Designing a minibinder for a PilZ domain protein

The target is a PilZ domain-containing protein from Spirochaeta thermophila, or possibly one domain of it.

Target sequence: MSEEARVADGRERRRFPRVSLELKVGYELAHWKEDDPAAVHHPVYVRTRDVSLGGVGLADVIHIDRHAFHQLLTGKRKVRLEIHLPGREEPLYCFARLVWGHEPEGDVVRRAGFAFIDVSPLFFHELSSFIEAHLSGKASHGERQGSGE

Starting binder, 83 residues: MREYRAYHAGIISVILERGRDGYRAILLDEDLIPVRIIEGDSAEEFLREVEKARRALAKSKYGEEYDELLDEVVELIREEMRR

Structure prediction before any mutation:
């Protein structure tokens, strides 16, 4: 049983390097007693601003009204996440807890950070491999291939 | 724009609010009832108020858990002050 999977707190960001990375993510409000993050659901999609092994930063237009935001902030609710990795057909699924966020403007939050909850070893392995490959690719090809276009 | 951060230790939590008007930490018990509110108009004042609150909480229910969470709050604010 992994301690990192048990609790998402503010220090989770500092234990895992954060990578500036845009991924397509589906999110949906969930009740704490729900235990299957891949169950049939109707997610809303957004792009990440950054990703780590411990969580994601979401930005732009996050549809969370003030009541839902309060439930997430105080820990009454969690979200389920559907994380799409380029090169992989099936998304990764997990639950996550709101760690920080800007005050909602109506029914929109502009930036929020979520920490993963109780991720499986498979989830951790797949995400870790993707992040390592991304960082290795950036280090190997430090420039854009722009002159042929 | 007001920013919120949540710190959890088991069944208790601390909510940090930050904005133009200063800093505020709300200590919540297991029923999500505020047991203490810590405020400061500046980072320096807020950190002083946190230290006062630690002394008041030292022998209270969940005092050690709140102390751990407040350590995280203080660390965040001190790191930002170094910028």
């Amino acid at each position: 049983m992994s301690e990192e999977a048990r609790v998402a707190d503010g220090r989770e960001r500092r234990r895992f390097p954060r990578v500036s990375l845009e991924l397509k993510v589906g999110y949906e409000l969930a009740h704490w007693k729900e235990d299957d993050p891949a169950a049939v659901h109707h997610p809303v999609y957004v792009r990440t601003r950054d990703v780590s092994l411990g969580g994601v930063g979401l930005a732009d237009v996050i549809h969370i009204d003030r009541h839902a935001f309060h439930q997430l902030l105080t820990g009454k609710r969690k979200v389920r996440l559907e994380i799409h990795l380029p090169g992989r057909e099936e998304p990764l699924y997990c639950f996550a807890r709101l760690v920080w966020g800007h005050e909602p403007e109506g029914d929109v939050v502009r930036r929020a950070g979520f920490a993963f909850i109780d991720v499986s070893p498979l989830f951790f392995h797949e995400l870790s491999s993707f992040i390592e490959a991304h960082l290795s690719g950036k280090a190997s090809h430090g420039e854009r291939q722009g002159s042929g276009e | 724009m007001r920013e919120y951060r949540a710190y959890h230790a088991g069944i208790i939590s601390v909510i940090l609010e930050r904005g133009r008007d200063g800093y505020r930490a709300i200590l919540l018990d297991e029923d999500l009832i505020p047991v203490r509110i810590i405020e400061g108009d500046s980072a320096e004042e807020f950190l002083r108020e946190v230290e006062k609150a630690r002394r008041a909480l030292a022998k209270s229910k969940y005092g050690e858990e709140y102390d751990e969470l407040l350590d995280e709050v203080v660390e965040l604010i001190r790191e930002e002050m170094r910028r």

The target's site combines helical residues F69, L73 and T74, a strand from R97 to H102, and loop residues K76, E103 and E105. All structures and binding effects described here are computed, not measured.

The binder's first strand pairs with the target's, making backbone hydrogen bonds from R2, Y4 and A6 to target E103, G101 and V99, respectively. Each mutant is built from and compared with the reference, meaning the best design so far, and is discarded unless it improves on it.

Problem: What's the verdict on E3L/H8F/L32E?

Solution: Unfavourable, with much weaker predicted binding. In the reference, binder E3 rests on target H102, H8 on target R97, and the loop residue L32 on target T74 and K76. The mutant has no reliable pose, so the three effects cannot be separated.

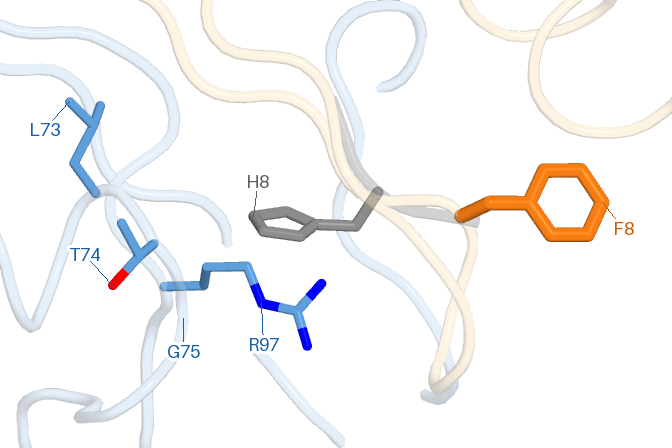
H8F overlaid on the reference pose near target T74 and R97, with the old side chain gray, the new orange and target residues blue. These views use one predicted model apiece and draw its polar contacts as dashes; only those that persist from model to model count as bonds in the text.

Problem: In the computational model, does E3L/R5V/A6S tighten or loosen the complex?

Solution: It loosens the complex. These first-strand positions originally touch target H102, W100 and L73, respectively. The new contacts are uncertain, but a short valine may cover the target's tryptophan less well than arginine does.

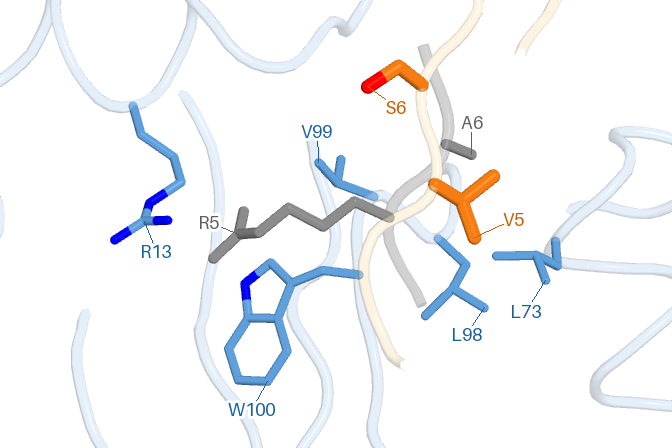
R5V/A6S overlaid on the reference pose, with target L73, V99 and W100.

Problem: What would you expect from H8W/E72V?

Solution: Expect weaker binding, likely. Binder H8 lies against target R97, while E72, in the second helix, touches target R11 close to target D9. Removing the like-charge pairing with D9 brings no net gain. Tryptophan may be too bulky, though no dependable pose confirms this.

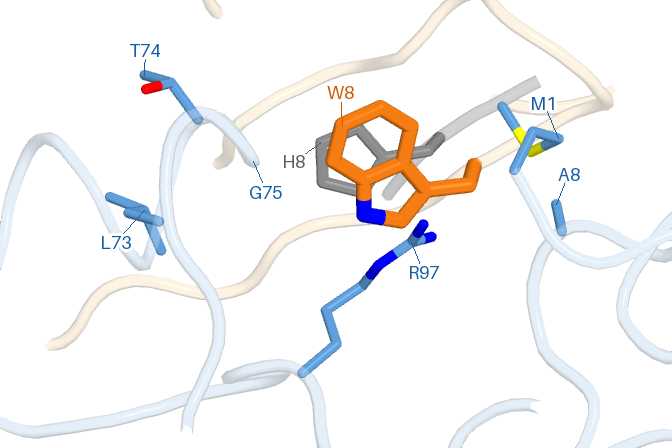
H8W with target L73, T74 and R97.

Problem: What's the verdict on Y4W/E79V?

Solution: Unfavourable: predicted binding weakens. Binder Y4 nestles against target F69, L73 and E103, whereas helical E79 makes no lasting contact. The mutant's placement is uncertain, but a poor fit of the larger ring is a reasonable suspect.

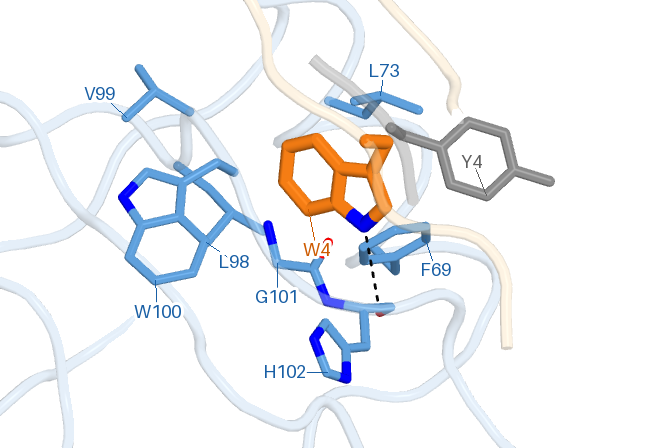
Y4W with target F69, L73 and G101.

Problem: Does Y4K/Y7L/I15V tighten or loosen the modelled complex?

Solution: It loosens it greatly, leaving no clear pose. Binder Y4 and second-strand I15 both cover target L73 in the reference, while Y7 has no steady partner. A charged lysine and a smaller valine probably serve this hydrophobic patch poorly.

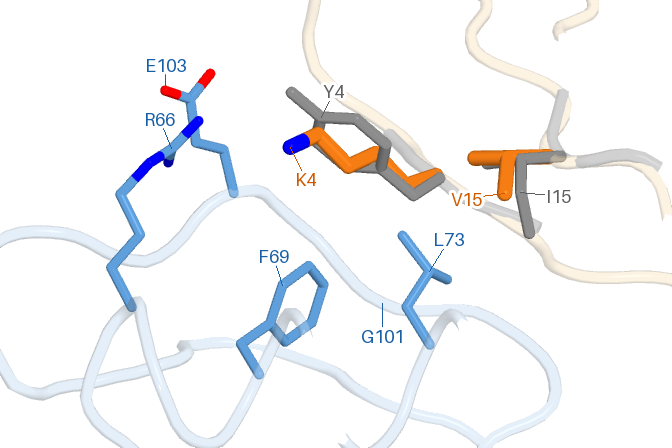
Y4K/I15V overlaid on the reference pose, with target F69, L73 and E103.

Problem: What would you expect if the binder carried Y4K/Y7S?

Solution: Expect much weaker binding. Binder I15 is intact this time, yet the model again cannot place the binder reliably. The shared Y4K suggests that losing the aromatic ring against target F69 and L73 is costly.

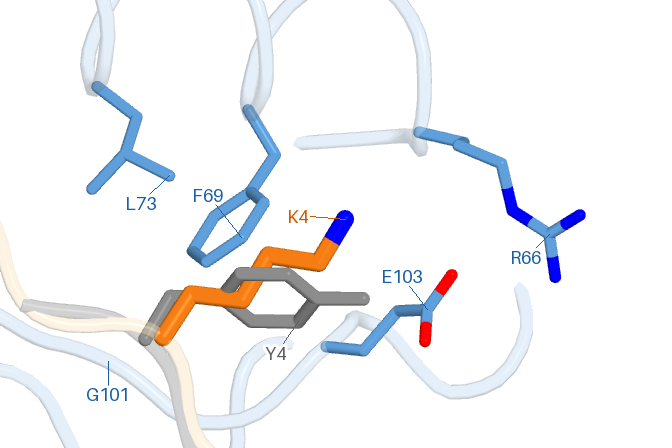
Y4K with target R66, F69, L73 and E103.

Problem: What's the verdict on M1Y/E3K?

Solution: Unfavourable, with far weaker computed binding. Binder M1 and E3 both lean on target H102. One mutation replaces a flexible chain with a ring and the other reverses a charge. Either could disturb that contact, but the new geometry is unresolved.

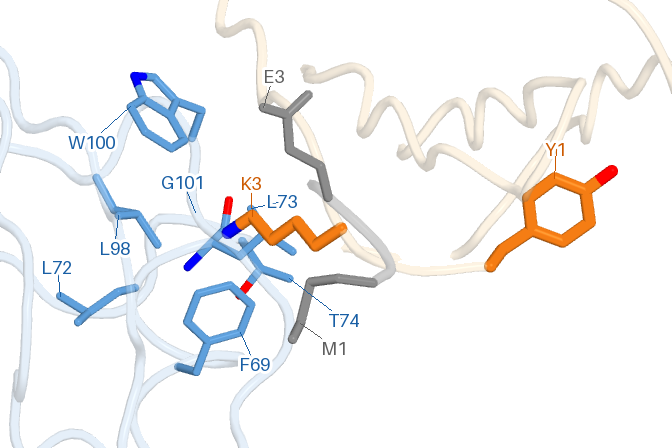
M1Y/E3K overlaid on the reference pose, with target F69, W100 and G101.

Problem: In the model, does R5K/E72R tighten or loosen the complex?

Solution: It loosens the complex, and the pose becomes doubtful. Lysine keeps the charge of binder R5 but lacks its flat guanidinium group, which may suit target W100. Binder R72 could attract target D9 but also repel target R11.

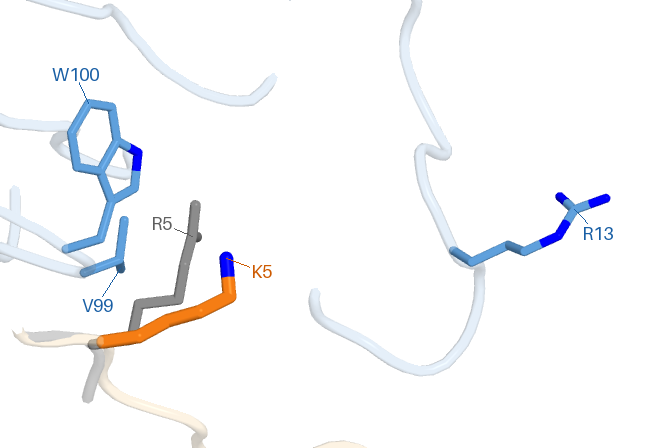
R5K with target R13, V99 and W100.

Problem: What would you expect from H8M/S13V?

Solution: Expect stronger binding, probably. Binder H8 touches target R97, whereas M8 settles against target T74. On the second strand, S13 has no steady contact, while V13 just grazes T74. Together these nonpolar side chains may better cover the threonine's methyl group. Both mutations enter the reference.

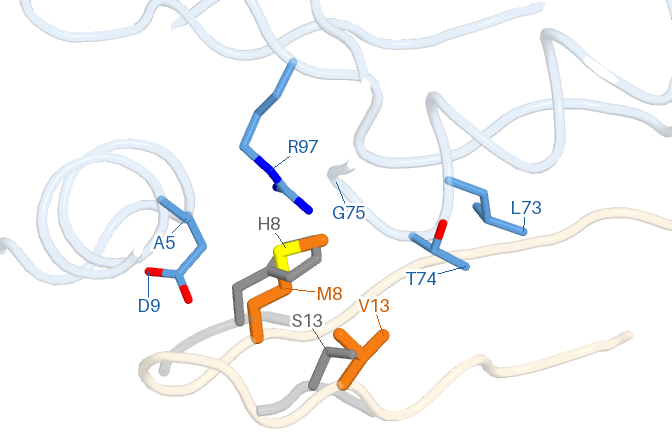
H8M/S13V with target L73, T74 and R97.

Problem: What's the verdict on M8R/G10E?

Solution: Unfavourable, with much weaker predicted binding and no trustworthy pose. The binder trades the methionine against target T74 for a positive charge that target R97 may repel. Binder G10 has no steady contact, but its loop may need glycine's flexibility.

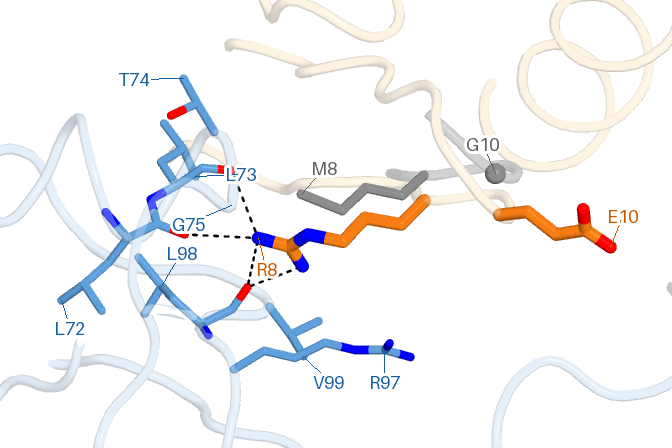
M8R/G10E with target T74, G75 and R97.

Problem: Does A6V/I11E tighten or loosen the computed complex?

Solution: It loosens it sharply. Binder V6 keeps alanine's contact with target L73 and backbone bond to target V99, and adds packing against V99. Binder loop position 11 has no lasting contact before or after. The contacts do not explain this loss.

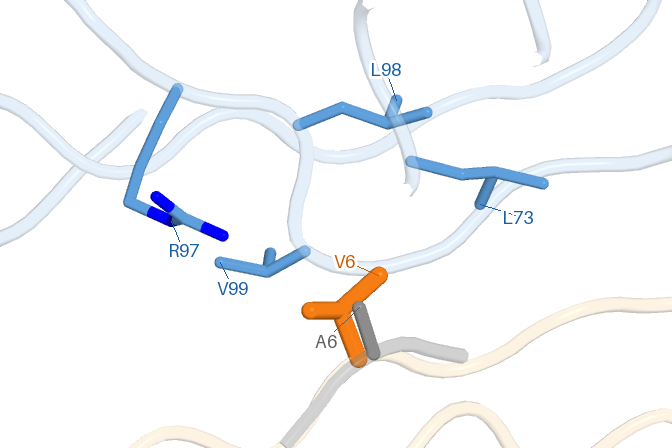
A6V with target L73, R97 and V99.

Problem: What would you expect if R5Y/A6S were applied?

Solution: Expect stronger binding. Binder Y5 lies on target W100, as arginine does, and adds a hydrogen bond to it. Binder S6 retains alanine's contacts and gains hydrogen bonds to target R97 and the backbone of target L73. The pose shifts, and binder L28, on the third strand, meets target T74.

The two new hydroxyls plausibly help anchor the strand. A6S also appears in the unfavourable E3L/R5V/A6S, so it does not guarantee a gain. R5Y/A6S joins the reference.

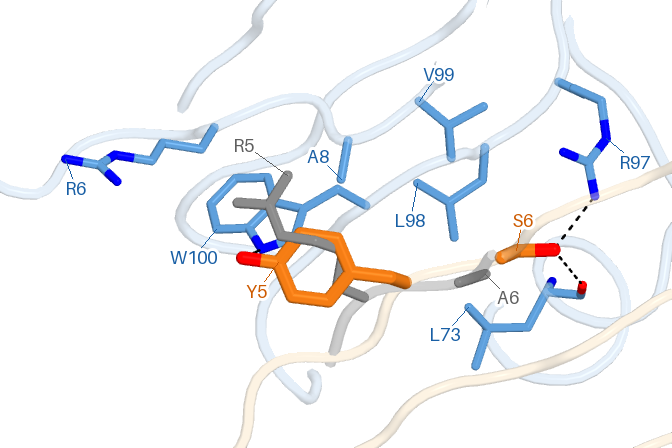
R5Y/A6S with target L73, R97, V99 and W100.

Problem: What's the verdict on Y5V/I15F/E80D?

Solution: Unfavourable: modelled binding is far weaker, and the pose uncertain. Valine cannot reproduce the ring packing and hydrogen bond of binder Y5 with target W100. Phenylalanine may crowd target L73 and T74, where binder I15 now fits. Binder E80, in the second helix, has no steady partner.

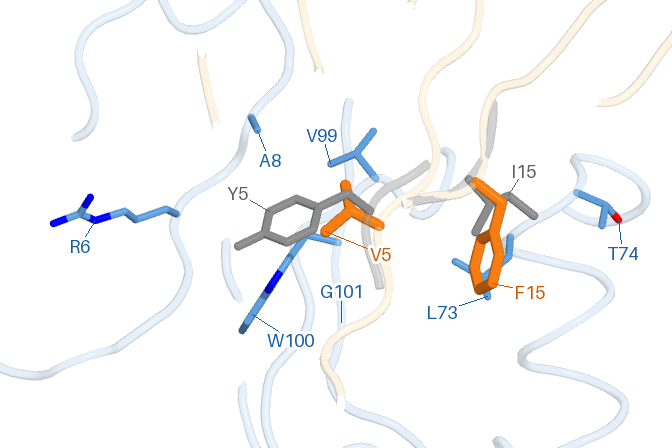
Y5V/I15F overlaid on the reference pose, with target L73, T74 and W100.

Problem: In the model, does L32V/L76A tighten or loosen the complex?

Solution: It loosens it greatly. Binder L32 reaches target T74 and K76, but the shorter V32 holds neither, and the pose moves. Binder position 76 makes no steady target contact either way, although alanine there might weaken the binder's own fold.

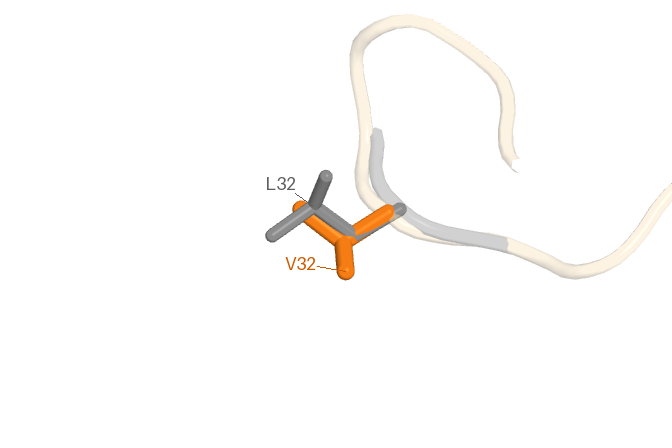
L32V, with the reference binder overlaid on the mutant's pose and no target residue near enough to draw.

Problem: What would you expect from M1T/E3V?

Solution: Expect much weaker binding. Both binder side chains touching target H102 become short and branched, and may no longer reach it. Without a reliable pose, this remains an inference.

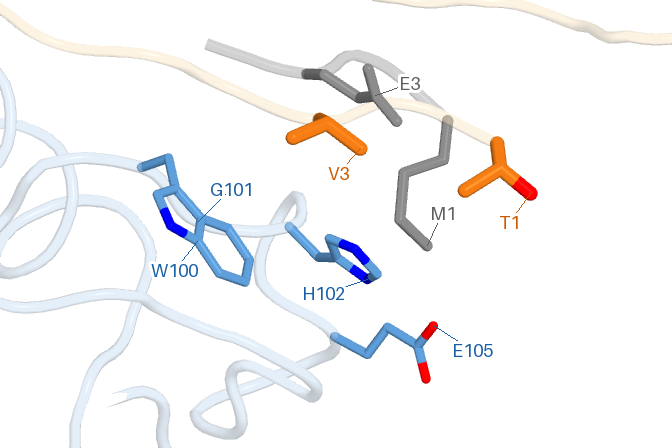
M1T/E3V with target W100, H102 and E105.

Problem: What's the verdict on E3K/Y5F?

Solution: Unfavourable, with far weaker predicted binding and no settled pose. Phenylalanine keeps the ring of binder Y5 but lacks the hydroxyl that presumably bonds to target W100. The charge reversal beside target H102 could be equally responsible.

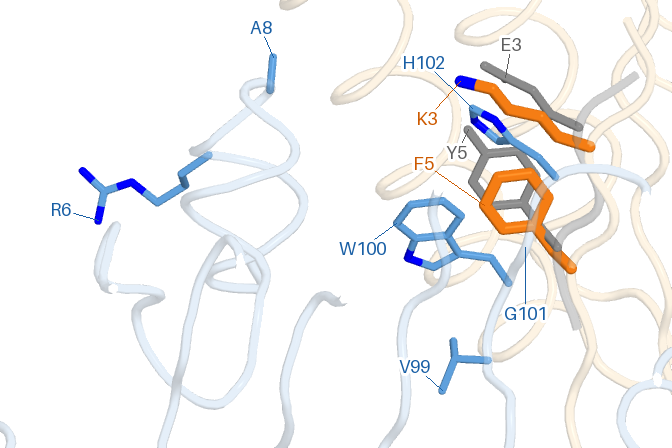
E3K/Y5F with target W100, G101 and H102.

Problem: Does Y5F/I15T tighten or loosen the modelled complex?

Solution: It loosens it greatly, and the new contacts are unclear. The binder again loses its hydroxyl beside target W100, while threonine offers target L73 and T74 less hydrophobic surface than isoleucine. Y5F is never tried alone, so its share is unknown.

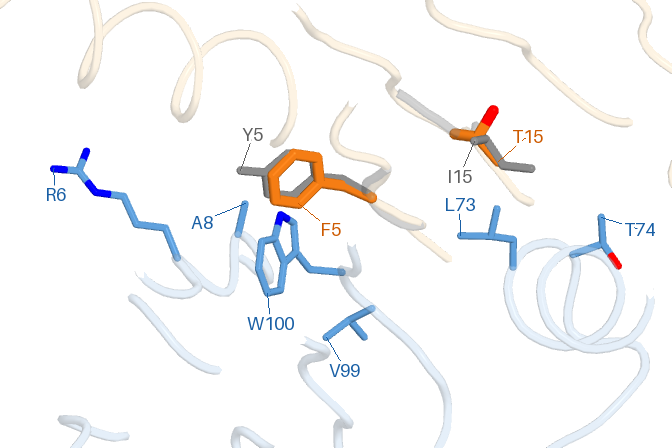
Y5F/I15T overlaid on the reference pose, with target L73, T74 and W100.

Problem: What would you expect from Y7L/I33R/R78E?

Solution: Expect stronger binding, probably. Binder L7 only brushes target R97, as Y7 does, and binder positions 33 (loop) and 78 (helix) have no steady contact before or after. The pose shifts, but these contacts do not account for the gain. All three mutations are kept.

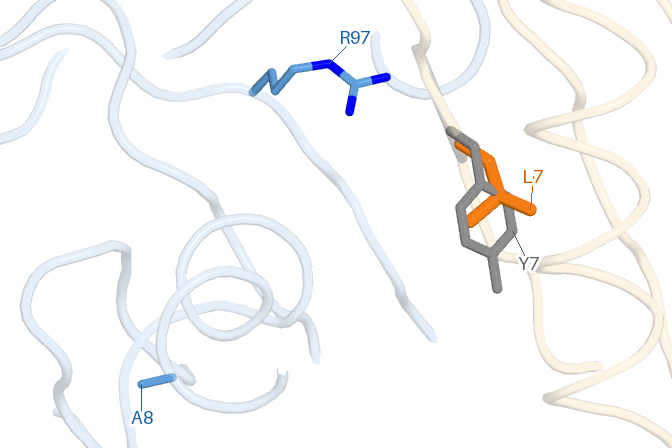
Y7L with target A8 and R97.

This mutant is the best design overall. It carries R5Y/A6S/Y7L/H8M/S13V/I33R/R78E and is predicted to bind far better than the starting binder, with a confidently modelled interface.

Final sequence: MREYYSLMAGIIVVILERGRDGYRAILLDEDLRPVRIIEGDSAEEFLREVEKARRALAKSKYGEEYDELLDEVVELIEEEMRR

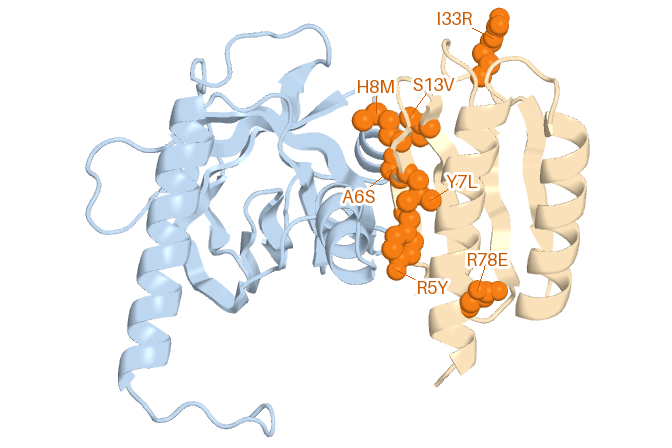
The final complex, with the target pale blue, the binder pale orange and side chains that differ from the start as orange spheres.

The predictions favour a binder strand paired through positions 2, 4 and 6 with target E103, G101 and V99. Along it, they favour tyrosine at 4 against target F69 and L73, tyrosine at 5 on target W100, and a small, hydrogen-bonding serine at 6. In the final model, binder Y5 keeps its packing but not its hydrogen bond, and the flexible M8 rests on target R97. Binder M1 and E3 flank target H102, while aliphatic I15, L28 and L32 cover the target patch of L73, T74 and K76.

The predictions disfavour mutants that replace binder M1, E3, Y4, I15 or L32, put valine, lysine or phenylalanine at 5, valine at 6, or a large ring or arginine at 8. Since every mutant combines several mutations, each of these preferences is an inference.